The target was small ribosomal subunit protein uS8 from the Parcubacteria group.

Target sequence: MHDPIADMLISIKNAGNAGKSTAVVPFSKMKETIATVLFQNGFIASYAKKGKKVVKTLELGIAFDGKQPRVANVARVSKPSKRVYIKAAEIKLVKNGYGLLVLSTPKGVMTGAEARKAQVGGEALFKIW

Starting antibody Fv, numbered sequentially along each chain: VH: QVQLVQSGAEVKKPGASVKVSCKAFGYTFTDYPMHWVRQAPGQGLEWVGWINQEDGDTRYAQKFQGRVTMTRDTSISTAYMELSRLRSDDTAVYYCARWYVDGQIEALDYWGQGTMVTVSS VL: DIQMTQSPSSVSASVGDRVTIACQASQSILDKLNWYQQRPGKAPQLLIYKASNLYSGVPSRFSGSGSGTDFTLTINSLQPEDFATYYCQQNLPPRGTFGGGTKLEIK

Structure prediction before any mutation:
């Protein structure tokens, strides 16, 4: 069973723990969409699509708060083997808002707080904090 | 309507401790963290730390590590900040403030009235 | 820790003036910056969140701009009630660091 989203999240966490400034993962539109949400919320410092034509990668800048990586941990919620859907009313803040829940909704990939505000539910992809 | 009501002014001697309370009204206490911010007379705002009301996890500014303890009692919707080994430069007004998050706003939207703590020999 | 530097530390202005206050972060905080107003003897009040969005009930003469490391608060057509101290705050969790403040005084 292949889980590219989990692989991306683990790469970010591991790069941060190793003190690396970047992590590189295979490109996909879903990963780029997730990277946009993470960047907009300060969990990564940058992201850029690299490579040409046949081999494409997504280069992720690792975010630090001083010497500590911004990302302390990750948790995959919905998996390819078992999808998890939640209603807008069931969405709670991760770590009272200093973490992030990311969902795939009919209105796009967004944070839990955004989904609750928009009153939309969706597939709970992962938590990051 | 959201309101944060703090305990009254305190006068302490150097070396003592103080515990300031902040009671929340008008919202679900455990949905949002509480921040503590202080302001010495004539000075700017200084972030002391915050507490996650749901699980009690805390983060403190490095300056206060080892001297501050933030707690809460969810049954009475009250947050506490205790500062130990007080010194004269801890003289300040101490504010509690709610960190509000709704996907658009992320800010300290409601503040307590402040608690003056005076440390003098 | 992310450091927040406000300038100027104080400014004297007249009613009707336009005033601009600057805030600089030591590293990028994207648009995660809030502005607060503190009138003498009062607790701070939220003015602007996410660099440029007016909080409910804040007059339209207030505006904010910027992203990354450089931010400004602008007050157009200063009113008597605007004489106060203004603070920026970075809000990248888990910390909430404040700038040193800008005191706005009547000329």

All structures and outcomes here are computed predictions, not measurements, and real binding may differ.

The first round made heavy-chain T30→Y / light-chain K32→L. In CDR-H1, the backbone of T30 had hydrogen-bonded to target N96, while K32 in CDR-L1 had only grazed target Q40 and N41. With these edits, the binder was predicted to bind far worse than the parent sequence. It could not be placed reliably on the target, so neither edit could be singled out, and both were dropped.

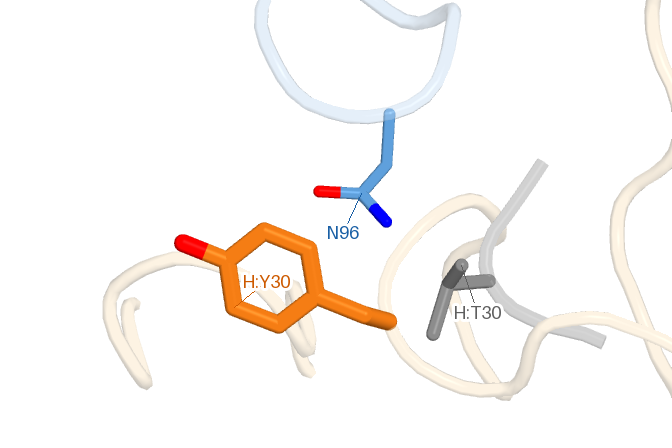
Heavy-chain T30→Y near target N96, with the old side chain gray, the new one orange and the target blue. Each close-up shows one of several predicted models, with close polar atoms joined by dashes; a bond that most other predictions lack is treated as absent in the text.

Round two tried heavy-chain N52→D / light-chain P93→R. N52 in CDR-H2 had rested against target K95 and N96. P93 in CDR-L3 had lain against target Y98, its backbone hydrogen-bonded to target R70. Computationally, this binder bound less favorably than the parent sequence. No dependable pose emerged to explain why, and the pair was set aside.

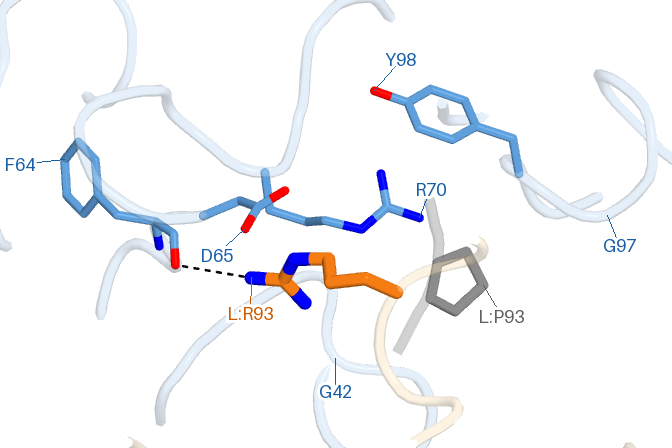
Light-chain P93→R with target F64, D65, R70 and Y98.

Round three made light-chain P93→R alone, replacing the same proline beside target R70 and Y98. Engagement with the target was expected to be greatly enhanced, and this variant became the parent sequence. R93 hydrogen-bonded to the backbone of target F64, while light-chain L92 and P94 settled against target G42 and R70, respectively. The long, hydrogen-donating side chain probably helped seat the whole loop. By comparison, heavy-chain N52→D appeared to have been the liability in round two.

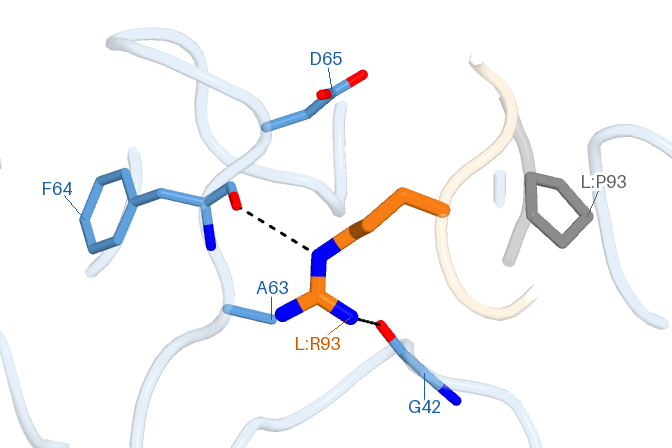
Light-chain P93→R with target G42, A63, F64 and D65, the old binder superimposed on the new pose.

Round four combined heavy-chain P33→G / Q53→T. Both old residues had met target N96, P33 through packing from CDR-H1 and Q53 through a backbone hydrogen bond from CDR-H2. The binder was predicted to bind better, and both edits were carried forward. T53 kept the backbone bond and added a side-chain bond to target N96, which G33 hardly reached. Heavy-chain N52 lost a hydrogen bond to the backbone of target K95, and heavy-chain Q104 came away from target K117. The new hydroxyl suited the asparagine amide and glycine may have made room, but their contributions were not separated.

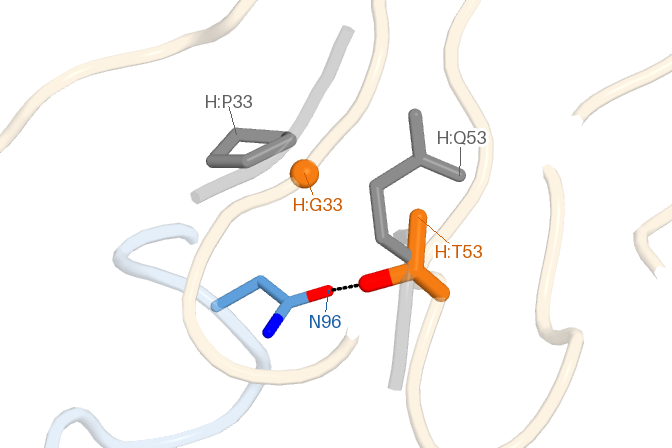
Heavy-chain P33→G / Q53→T around target N96.

Next came heavy-chain T53→S, where threonine had bonded to target N96 through both backbone and side chain. In the model, this binder bound comparably to the parent sequence, which was retained. Serine made the same bonds, suggesting that the threonine methyl group added little.

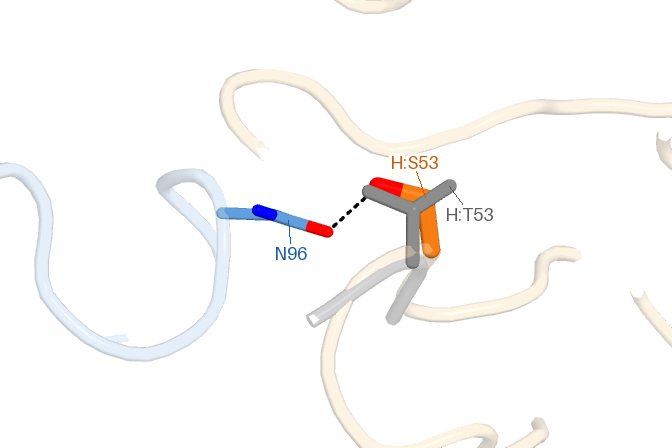
Heavy-chain T53→S beside target N96.

Round six introduced heavy-chain G33→T / light-chain L92→N. G33 had been in marginal contact with target N96, and L92 had packed against target G42. Predicted engagement was severely impaired, and neither edit was kept. T33 only brushed target K95 and N96, and N92 scarcely reached target G42. Heavy-chain D31 and T53 both lost their backbone bonds to target N96. A branched residue at 33 may have disturbed the heavy-chain loops, or polar asparagine may have replaced leucine's packing poorly, or both.

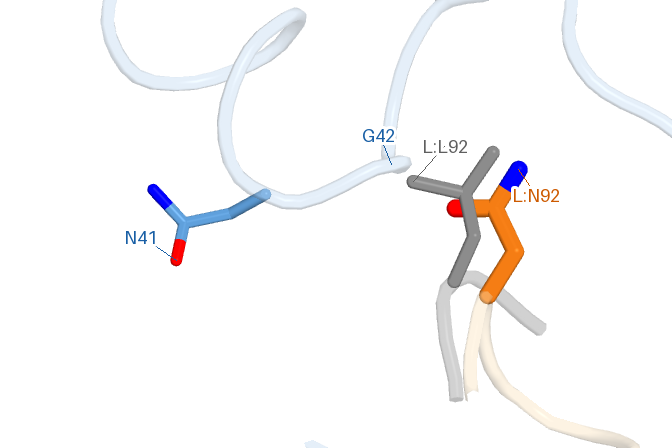
Light-chain L92→N with target N41 and G42.

Round seven paired heavy-chain Y32→F / light-chain P94→L. Y32 had leaned on target L93, and P94 on target R70 and Y98. The binder was predicted to bind about equally well, so the parent sequence stood. F32 still met target L93, implying that this contact did not need the tyrosine hydroxyl. L94 held target Y98 but not R70, and light-chain R95 stopped packing against target D65, at no evident net cost.

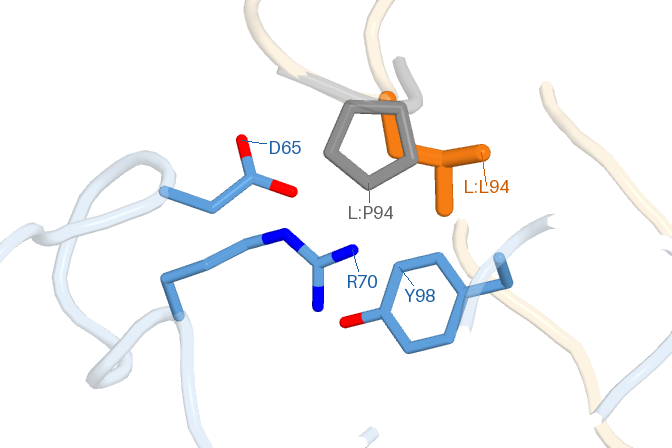
Light-chain P94→L with target D65, R70 and Y98.

Round eight made heavy-chain N52→D alone, where the asparagine now packed only against target N96. Computationally, this binder bound more favorably than the parent sequence and replaced it. D52 contacted target K95 and N96, and both it and heavy-chain D57 formed salt bridges with that lysine. Heavy-chain D31 lost its backbone bond to target N96. An acid plausibly suited the lysine's positive charge, although a shift in the loop could also explain the gain. The same edit had been unfavorable in round two, so its effect apparently depended on the intervening edits at heavy-chain 33 and 53.

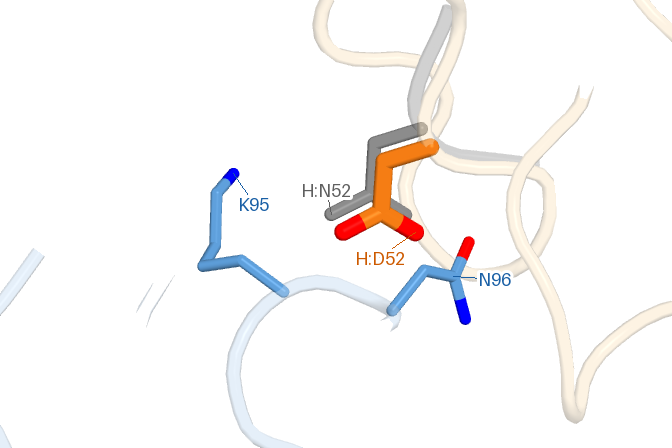
Heavy-chain N52→D with target K95 and N96.

Round nine tested heavy-chain Y32→H / D52→S. Y32 had contacted target L93, while D52 had touched target N96 and paired with target K95. Engagement was expected to be preserved, and the parent sequence stayed. H32 left target L93 and merely skimmed N96. S52 and the backbone of heavy-chain E54 hydrogen-bonded to target N96, and light-chain R93 gained a bond to the backbone of target G42. These bonds may have offset the lost packing and salt bridge.

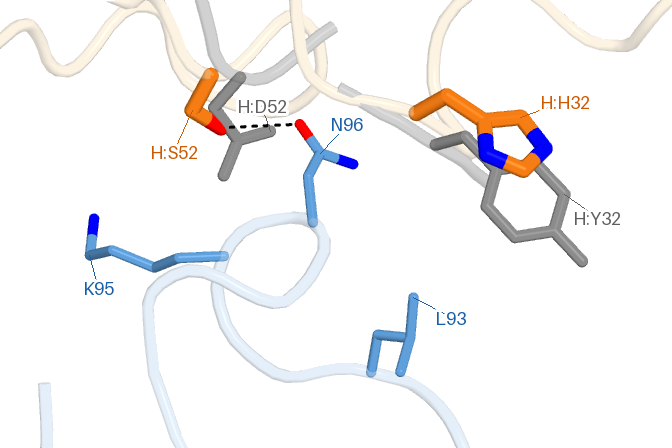
Heavy-chain Y32→H / D52→S with target L93, K95 and N96.

In round ten, light-chain P94→H replaced the proline lying against target R70 and Y98. The binder was predicted to bind worse, and the edit was discarded. H94 packed against target D65 and Y98. The leucine variant had also given up target R70 without a net penalty, so the likelier problem was fitting a polar ring where nonpolar side chains had served.

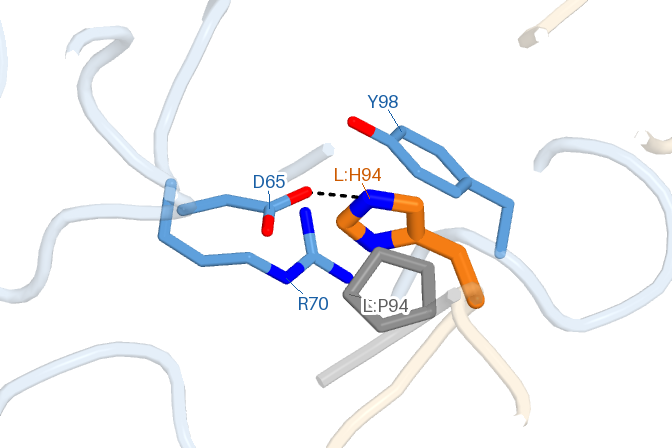
Light-chain P94→H with target D65, R70 and Y98.

Round eleven made heavy-chain T53→P, at the threonine hydrogen-bonded to target N96. Modelled binding was much less favorable than for the parent sequence, which was kept. P53 made only glancing contact with target N96. Heavy-chain D52 gained a bond to that asparagine but lost its salt bridge to target K95. Heavy-chain Y32 left target L93, and heavy-chain R59 approached the like-charged target R70. Proline has neither a backbone NH nor a hydroxyl, which probably cost the bonds at 53 and unsettled nearby contacts.

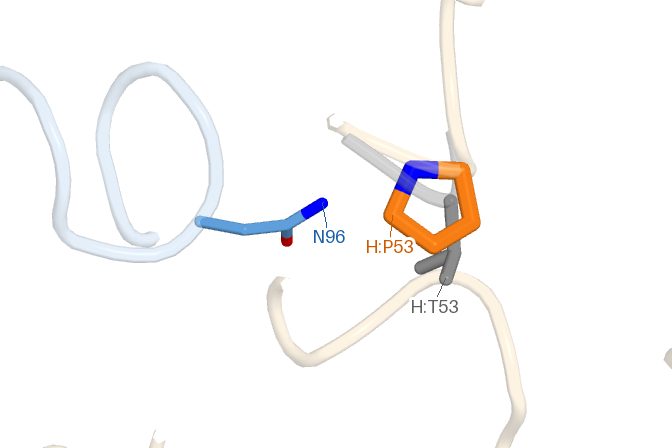
Heavy-chain T53→P beside target N96.

Round twelve tried heavy-chain D52→P, removing the aspartate that had touched target N96 and formed a salt bridge with target K95. Predicted engagement was preserved, and the edit was not adopted. P52 still packed against target N96, which gained bonds from the backbones of heavy-chain D31 and E54. Light-chain R93 also bonded to the backbone of target G42. As with serine, hydrogen bonds seemed able to stand in for the charge at 52.

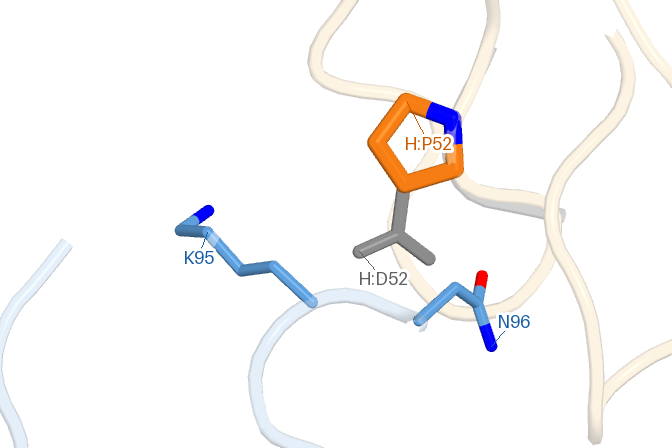
Heavy-chain D52→P with target K95 and N96.

In round thirteen, heavy-chain Y32→I removed the ring resting on target L93. The binder was predicted to bind about as well, and the parent sequence was unchanged. I32 lost that packing and only grazed target N96, suggesting that the aromatic contact was dispensable.

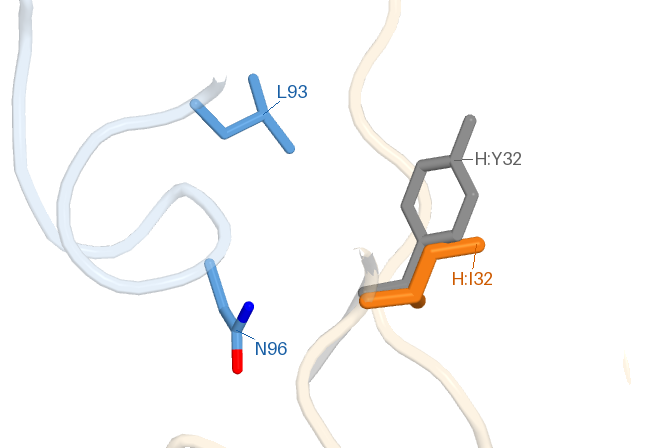
Heavy-chain Y32→I with target L93 and N96.

Round fourteen made light-chain K32→N, where lysine had lightly touched target Q40 and N41. Computationally, this binder bound far less favorably than the parent sequence and was rejected. N32 retained only a faint contact with target Q40. So small a difference in contacts did not explain the drop, although the lysine's length or charge may have mattered, consistent with round one.

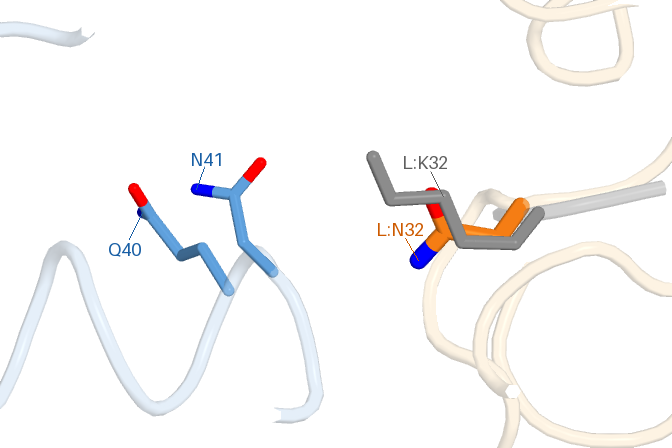
Light-chain K32→N with target Q40 and N41.

The best design overall came from round eight and carried heavy-chain P33→G / N52→D / Q53→T with light-chain P93→R. It was predicted to bind far better than the start, with a confidently modelled interface.

Final sequence: VH: QVQLVQSGAEVKKPGASVKVSCKAFGYTFTDYGMHWVRQAPGQGLEWVGWIDTEDGDTRYAQKFQGRVTMTRDTSISTAYMELSRLRSDDTAVYYCARWYVDGQIEALDYWGQGTMVTVSS VL: DIQMTQSPSSVSASVGDRVTIACQASQSILDKLNWYQQRPGKAPQLLIYKASNLYSGVPSRFSGSGSGTDFTLTINSLQPEDFATYYCQQNLRPRGTFGGGTKLEIK

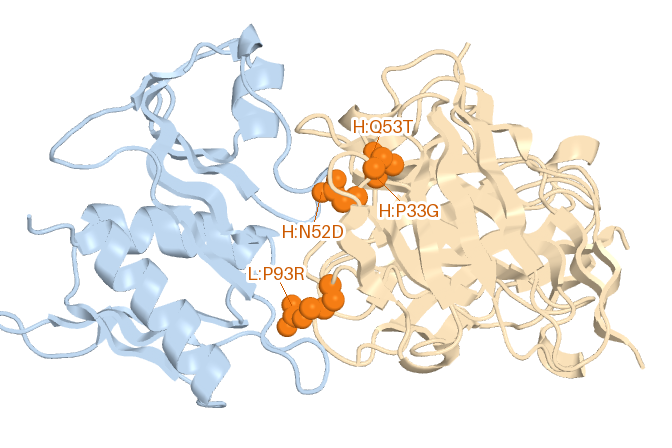
The final complex, with the target pale blue, the binder pale orange and side chains that differ from the start as orange spheres.

Overall, the predictions favored a binder that surrounded target K95 and N96 with polar heavy-chain contacts. That meant a small hydroxyl side chain, T or S, at 53, accompanied by glycine at 33. Aspartates at 52, 55 and 57 faced the lysine, although variants with S or P at 52 did as well. Heavy-chain 32 tolerated varied side chains. Heavy-chain W50 and R59 on target Y98, V101 on target L93 and D102 on target K117 also formed part of the interface but were never varied.

On the light chain, the predictions favored arginine at 93 reaching the backbone of target F64, a nonpolar residue at 94 against target Y98, and lysine retained at 32. They disfavored heavy-chain P53, light-chain H94 and light-chain N32. Heavy-chain T30→Y / light-chain K32→L and heavy-chain G33→T / light-chain L92→N were also strongly disfavored, though tested only as pairs.